Client: The target is Fe2+ transport system protein A from Rhodospirillales, with this sequence: MLVKGGQLLKVIEGTDVPTLASLKKGEQGYIREIGGDSTLKRKLLSMGIVKGVQVSVSHTAPLGDPRIYTLLGYDLSLRNDEAQTITVDLTKD

The starting binder is this nanobody: QVQLVESGGGLVQPGGSLRLSCAASGSTFIPNYMGWYRQAPGEQRESVASMNSAGIAFYADSVKGRFTISRDNAKNTVALQMNSLKPEDTAVYYCHAIIVEDDDGYLYWGQGTQVTVSS

Structure prediction before any mutation:
């Protein structure tokens, strides 16, 4: 939360919602919302990326893309441009 | 409304076996995934095993070779055969199902069944 003289700054807590792409190796989140176009959304849903599912970052490539995520007991490779369409909650609920 | 009903939990000695069962009712769609999570006191809920509608099974490393998941898609049921049980397996086991319809997906949970492995 930041306030600057002469410029209105809003309370930013909760305005910068993390995405799967923003998680670091070993971090986890709970799927919140899937953005992107309908083709990508259907692909992601078919892979079990659904609101409430717990996902963690298990592995990254040397160049940082794609990354390996663990969910539902299996590993899934997602490109960062796919993962950044997926918002997460860092805590349960 | 989809409801998941678990059964088969209980108390067992180390090295013993249990079979958990779960039925999904209230949906005519075959869930895209069914499976089991568990939660021990003070810990996060963790995936144990899951199976997609095509019968492909996934297991946590800690249970591989000891637990076997199976589904009956005609009855929308999932079962977990748990062999060679250890005290570390003590937890509440929750059935879950993921149902995808109309470009949306829903995660459902059962109420949980206690599994206790203790001498």
């Amino acid at each position: 939360m930041l306030v600057k003289g002469g410029q209105l700054l809003k309370v930013i807590e909760g305005t910068d919602v993390p995405t799967l792409a923003s998680l670091k190796k070993g971090e986890q989140g709970y799927i919140r919302e899937i953005g992107g176009d309908s083709t990508l959304k259907r692909k992601l849903l078919s892979m079990g990326i659904v609101k409430g599912v717990q996902v963690s970052v298990s592995h990254t490539a040397p160049l940082g893309d794609p990354r390996i995520y663990t969910l539902l007991g299996y590993d899934l490779s997602l490109r960062n441009d796919e993962a950044q369409t997926i918002t997460v909650d860092l805590t349960k609920d | 409304q989809v409801q998941l009903v678990e059964s088969g939990g209980g108390l067992v000695q180390p090295g013993g076996s249990l079979r958990l069962s779960c039925a999904a009712s209230g949906s005519t769609f075959i869930p895209n995934y069914m499976g089991w999570y568990r939660q021990a006191p003070g810990e996060q809920r963790e995936s144990v095993a899951s199976m997609n509608s095509a019968g492909i099974a996934f297991y946590a490393d800690s249970v591989k070779g000891r637990f076997t998941i199976s589904r009956d898609n005609a009855k929308n049921t999932v079962a977990l055969q748990m062999n060679s049980l250890k005290p570390e397996d003590t937890a509440v086991y929750y059935c879950h199902a993921i149902i995808v319809e109309d470009d949306d997906g829903y995660l459902y949970w059962g109420q949980g069944t206690q599994v206790t492995v203790s001498s």

How does it sit?

Consultant: Every structure and binding verdict here comes from computed models of the interface, not from measurement. Numbering runs sequentially along each chain, without an antibody scheme.

The binder's Y33, in CDR1, lies against target M47, G48, L72 and Y74 and hydrogen-bonds to the backbone of S46. In CDR2, S50 bonds to the backbone of target L72, and F58 rests on G73 and Y74. In CDR3, I98 meets target V50 and L72, V100 meets L45, and L107 covers G52 and V53. The binder's D103 forms a backbone hydrogen bond to target K41 and a salt bridge with R42. Framework residues Q44 and S47 bond to target Q28 and the G73 backbone, respectively.

Client: Is it true that Y33F would favor binding over the starting design?

Consultant: True, by prediction. The ring keeps its contacts with target M47, G48, L72 and Y74, while the hydrogen bond to S46 goes with the hydroxyl. Burying that polar group in a largely nonpolar patch may cost more than the bond repays. This variant becomes the best design so far.

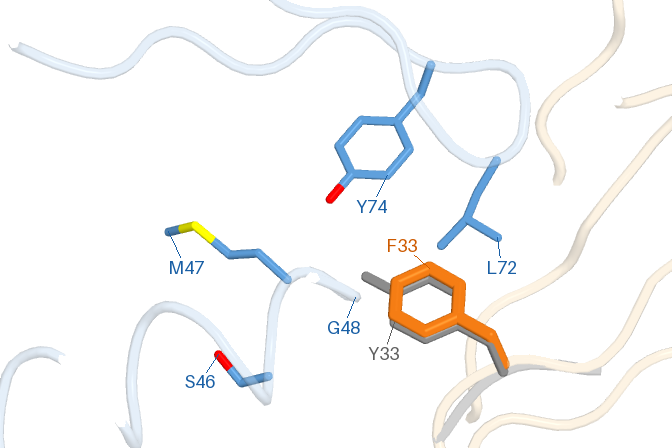
Y33F beside target S46, M47, G48, L72 and Y74, with the old side chain gray, the new one orange and target residues blue. In every panel, a dashed line is a polar contact in that particular model; a bond that most other predictions lack is treated as absent in the text.

Client: What does F33Y+L107Y do to the strength of the complex?

Consultant: It is predicted to weaken it greatly, leaving no reliable binding arrangement. Since F33Y only restores the starting residue, suspicion falls on L107Y. Tyrosine may be too bulky where leucine lies against target G52 and V53. We keep Y33F.

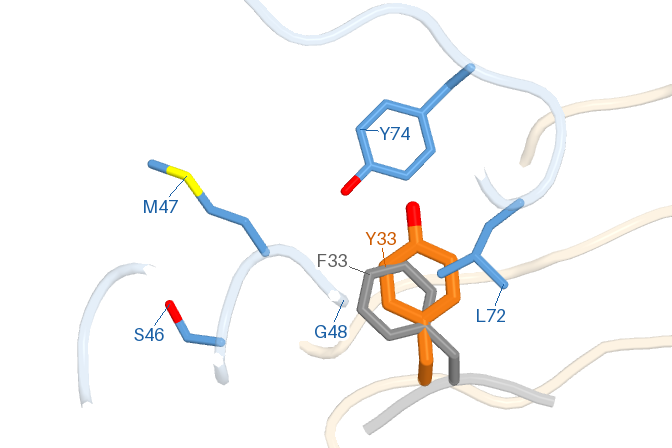
F33Y with target S46, M47, G48, L72 and Y74.

Client: Is the D104V variant a stronger or weaker binder than the best design so far?

Consultant: A weaker one, in the models. The CDR3 aspartate only grazes target K41 and L45, and valine grazes just L45. The neighboring D103 also loses its backbone bond to K41. An acidic residue may suit this positively charged helix better, or help shape the loop.

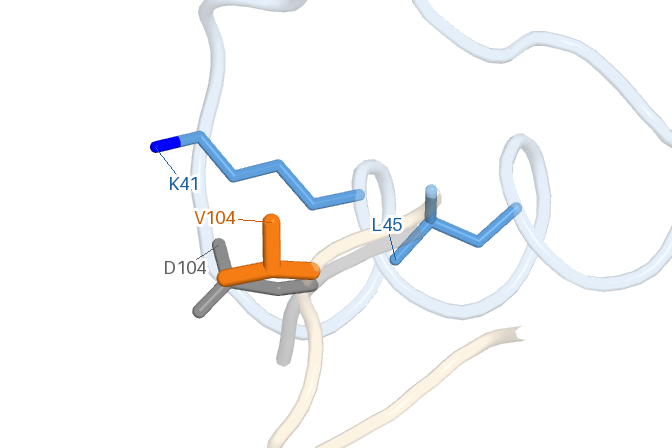
D104V with target K41 and L45.

Client: Would I98V favor binding?

Consultant: Yes, it is predicted to. Valine meets the same target residues, V50 and L72, so the contacts alone don't explain the gain. Being one carbon smaller, it may fit this nonpolar spot with less crowding. The best design so far now carries Y33F+I98V.

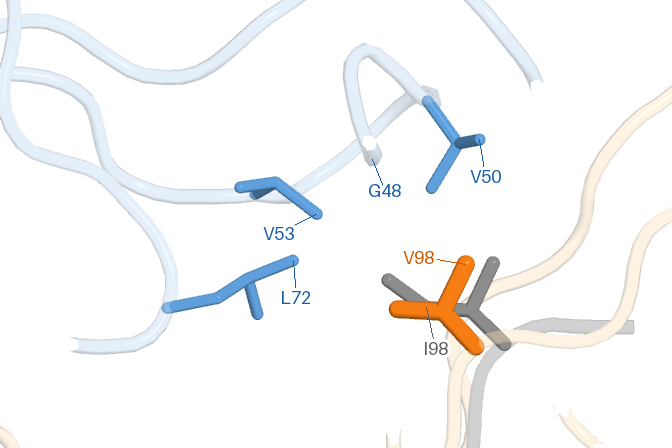
I98V with target G48, V50, V53 and L72.

Client: How does V98Y affect the strength of the complex?

Consultant: The modelled complex is much weaker. Tyrosine keeps target V50 and L72, adds G48 and hydrogen-bonds to the L45 backbone, while binder N32 gains a bond to the backbone of target S46. But the binder's F33 loses G48 and L72, and its S50 loses the bond to L72. The large ring seems to make its own contacts at its neighbors' expense.

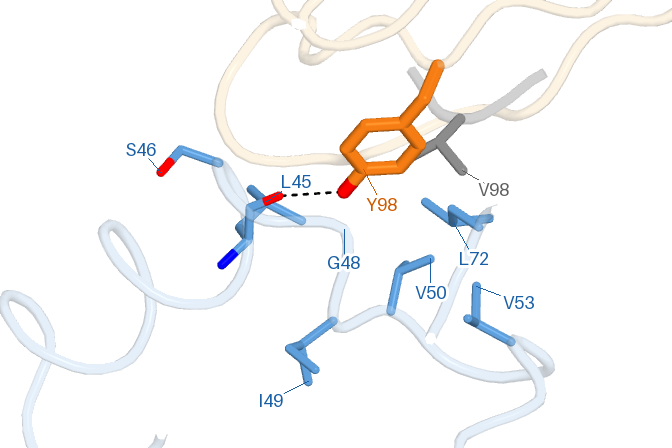
V98Y with target L45, S46, G48, I49, V50, V53 and L72.

Client: Does S50A+G105T give a stronger binder or a weaker one?

Consultant: A far weaker one is predicted, with no dependable placement on the target. Alanine lacks the hydroxyl that binder S50 offers to the backbone of target L72. Threonine adds bulk and restricts CDR3 where glycine just skims target L45 and V50. Either mutation could be responsible.

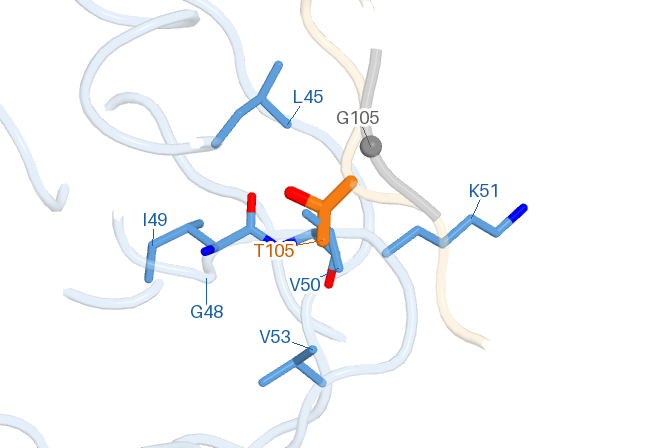
G105T, with the variant laid onto the earlier design's pose, near target L45, G48, I49, V50, K51 and V53.

Client: True or false: F58L+D103Y would favor binding.

Consultant: False; it is expected to disfavor binding strongly. Leucine still meets target G73 and Y74. Tyrosine lies against target S38 and R42, where the aspartate in the best design so far only brushes K41, R42 and L45. Binder S47 gains a bond to the G73 backbone, and binder H96 settles against L72. Losing the ring at 58 or the charge at 103 may outweigh these additions, but this variant cannot say which.

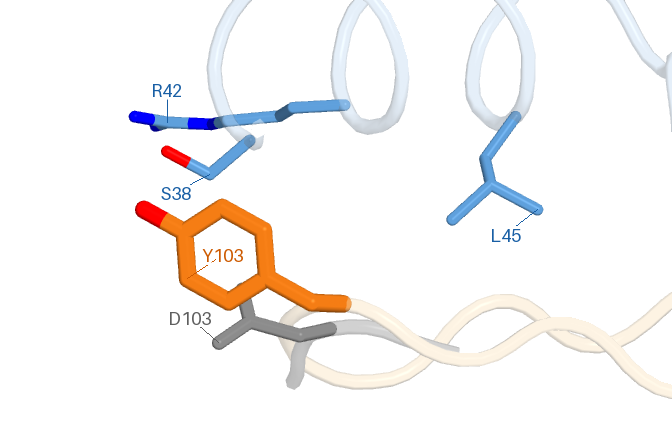
D103Y with target S38, R42 and L45.

Client: What happens to the complex with H96R+V100I?

Consultant: It weakens sharply in the prediction. In CDR3, arginine presses on target L72, which histidine hardly reaches, and isoleucine keeps valine's contact with target L45. The contacts show no clear cause. A charge against leucine could be costly, as could extra bulk at 100.

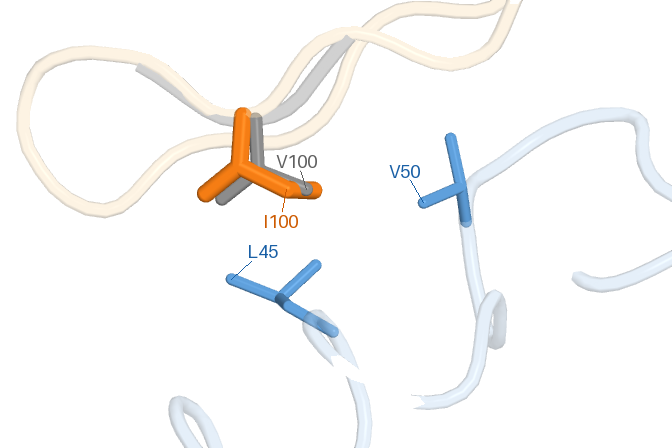
V100I with target L45 and V50.

Client: Which describes F33L+G105Y better, stronger or weaker?

Consultant: Much weaker, as modelled, and no trustworthy pose emerges. Leucine removes the flat ring that spans target M47, G48, L72 and Y74, while tyrosine puts a large side chain close to target L45 and V50. Both could disturb the fit, and their shares cannot be separated here.

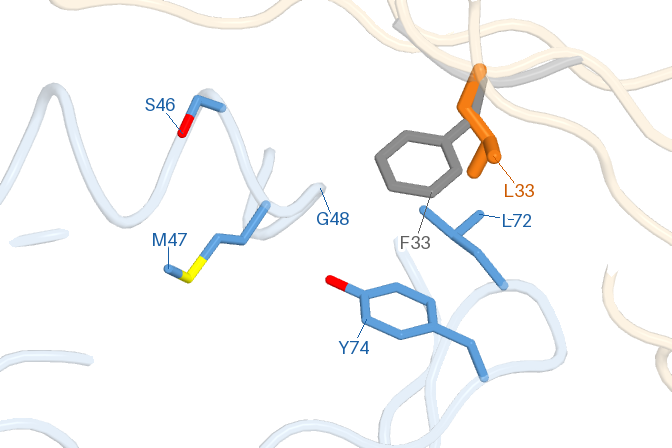
F33L, with the variant laid onto the earlier design's pose, near target S46, M47, G48, L72 and Y74.

Client: Relative to the best design so far, would F33L+Y106R favor binding?

Consultant: No, the prediction is that it disfavors binding. Leucine retains only target L72, and arginine, like the tyrosine before it, merely skims target V50. Binder Y37 gains contact with L72, but V98 loses it and L107 loses G52. The reduced coverage at 33 is a plausible cause, though not an isolated one. Because a pose survives here, G105Y may have contributed to its loss in the previous variant.

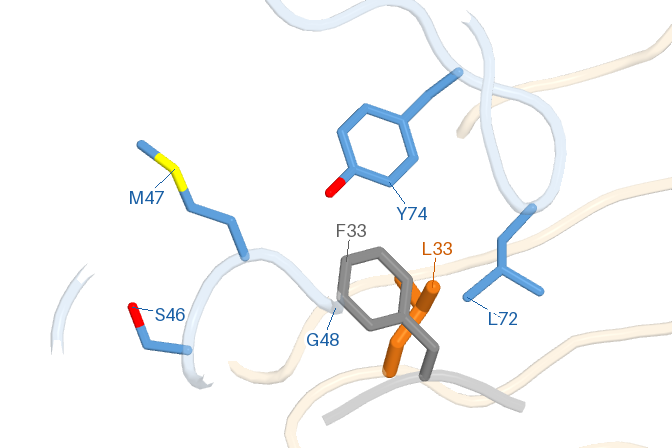
F33L with target S46, M47, G48, L72 and Y74.

Client: What does F33E do to the strength of the complex?

Consultant: It weakens it severely in the models, which find no convincing way to seat the binder. Glutamate replaces the ring against target M47, G48, L72 and Y74 with a charge, and this patch probably offers nothing to compensate for stripping away its water.

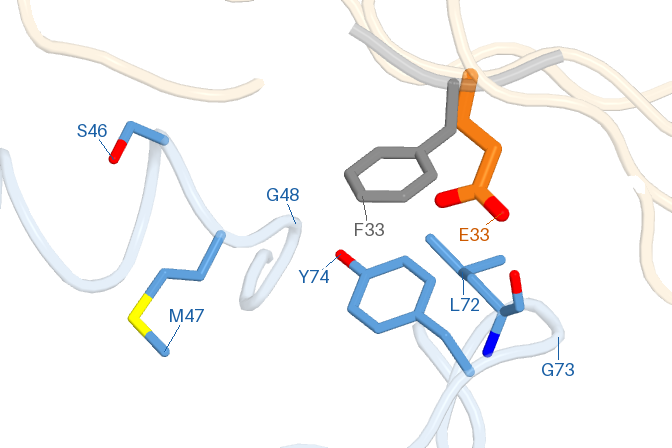
F33E with target S46, M47, G48, L72, G73 and Y74.

Client: Is V98Y+D104L the stronger or the weaker binder?

Consultant: The weaker, by a wide predicted margin. Tyrosine again adds target G48 and a bond to the L45 backbone, and binder N32 again bonds to S46. The binder shifts, with F33 losing target G48 and L72 and L107 losing G52. Leucine at 104 only grazes L45, as aspartate does. V98Y alone already fares badly, and D104L does not rescue it.

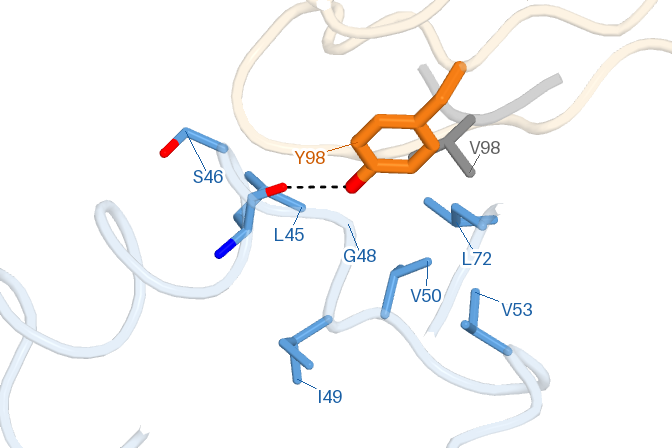
V98Y with target L45, S46, G48, I49, V50, V53 and L72.

Client: Is it true that F58M would favor binding?

Consultant: False; computed binding is far poorer. Methionine keeps target Y74 but loses G73. A flexible chain probably cannot match the broad, rigid face that phenylalanine presents to Y74.

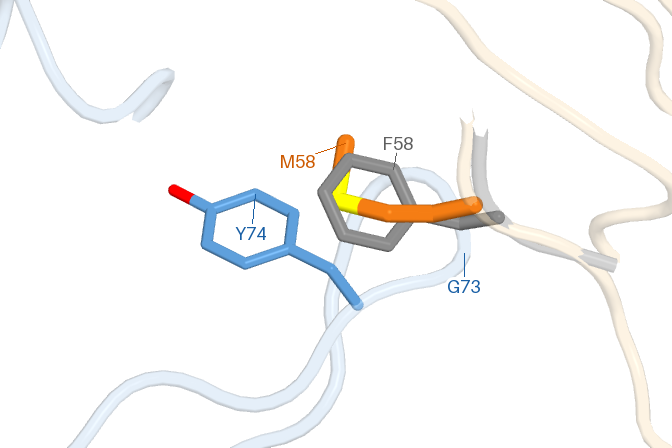
F58M with target G73 and Y74.

Client: How does S50Y change the strength of the complex?

Consultant: It is predicted to lower it greatly. The binder's serine hydrogen-bonds to the backbone of target L72, whereas tyrosine just leans on that residue. Binder L107 picks up target V50, apparently too little to compensate. The position seems to suit a small side chain that can reach the backbone.

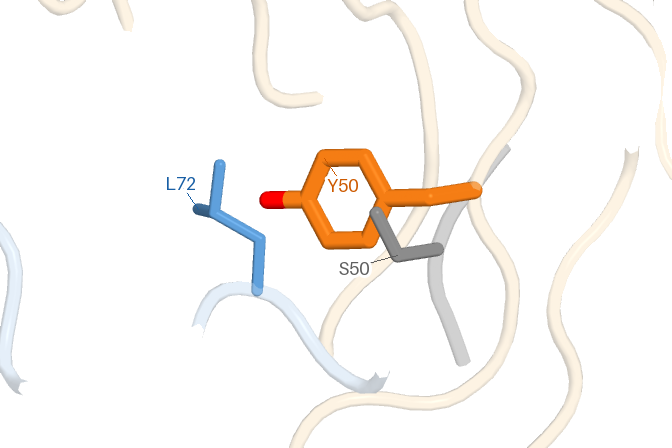
S50Y with target L72.

Client: Would you call F29L+D103E a stronger binder or a weaker one?

Consultant: A stronger one, by prediction. Position 29, in CDR1, has no lasting target contact with either residue. At 103, aspartate only brushes the helix, but glutamate lies along target S38, K41 and R42, hydrogen-bonds to S38 and forms a salt bridge with R42. Binder D102 gains a salt bridge with R42 too. The longer reach of the same charge is a likely explanation, although an indirect effect of F29L cannot be excluded. Both mutations join Y33F+I98V in the best design so far.

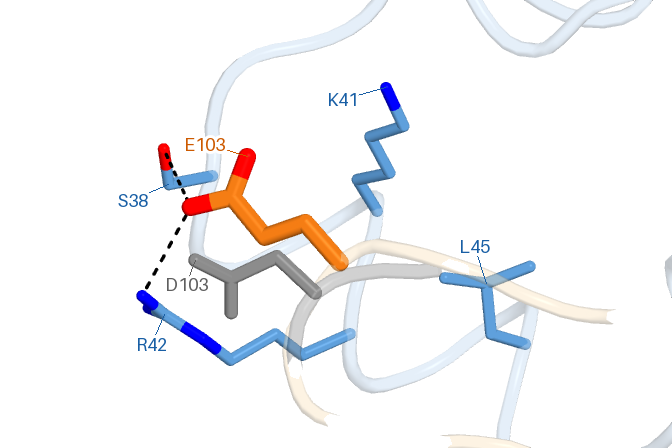
D103E with target S38, K41, R42 and L45.

Client: True or false: F33V would favor binding.

Consultant: False; it is expected to disfavor binding heavily. Valine keeps target L72 and Y74 but misses M47 and G48. Binder H96 gains L72, yet V98 loses it, D102 loses its salt bridge with R42, and E103 no longer lies against S38. A small side chain here appears to unsettle CDR3 as well.

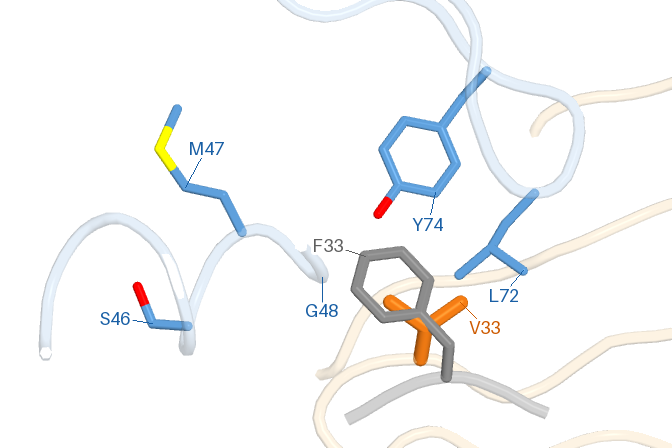
F33V with target S46, M47, G48, L72 and Y74.

Client: What does F58L do to the strength of the complex?

Consultant: The predicted complex is far weaker. Both residues touch target Y74, so the contacts do not reveal why. As with methionine, the missing aromatic face is a reasonable guess. It also suggests that F58L could account for the earlier result with F58L+D103Y.

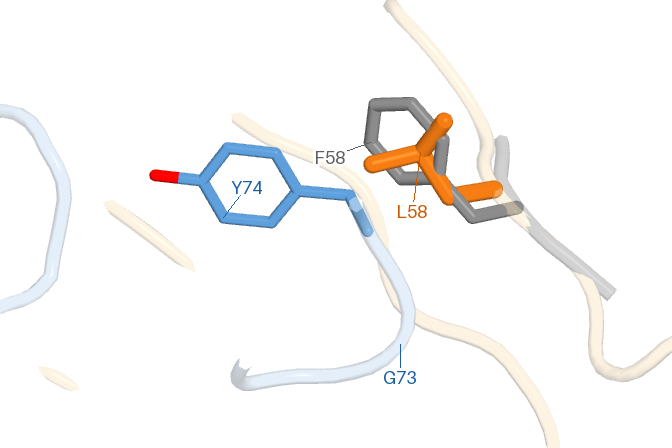
F58L with target G73 and Y74.

Client: Which design is best overall?

Consultant: The one with F29L+Y33F+I98V+D103E. It is predicted to bind far better than the start, and its interface is modelled with confidence, although framework R45 sits near a like charge, target K92.

Its sequence is: QVQLVESGGGLVQPGGSLRLSCAASGSTLIPNFMGWYRQAPGEQRESVASMNSAGIAFYADSVKGRFTISRDNAKNTVALQMNSLKPEDTAVYYCHAVIVEDEDGYLYWGQGTQVTVSS

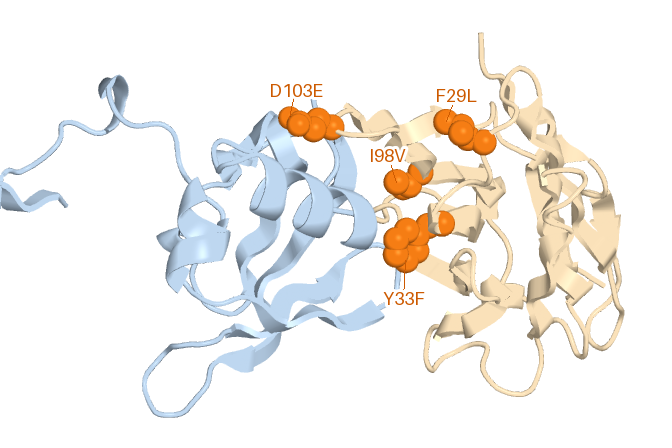
The whole final complex, with the target pale blue, the binder pale orange and side chains that differ from the start as orange spheres.

Client: So what does this target want from a binder?

Consultant: The predictions favor close-fitting nonpolar side chains on the patch around target L72 and Y74. That means phenylalanine at binder position 33, covering M47, G48, L72 and Y74, and phenylalanine at 58, against Y74. They favor a compact valine at 98, against target V50 and L72, and serine at 50 to bond to the L72 backbone. The binder's V100 and L107 complete the surface over target L45, G52 and V53. Toward the helix bearing S38, K41 and R42, the favored design presents acidic residues: aspartate at 102 and 104 and the longer glutamate at 103.

The models argue against a small or charged residue at 33, a nonaromatic one at 58, and tyrosine at 50, 98 and probably 107. Replacing H96 or G105 also looks risky, though that evidence comes only from paired mutations. Extra contacts are no guarantee of better predicted binding, especially when they displace those already there.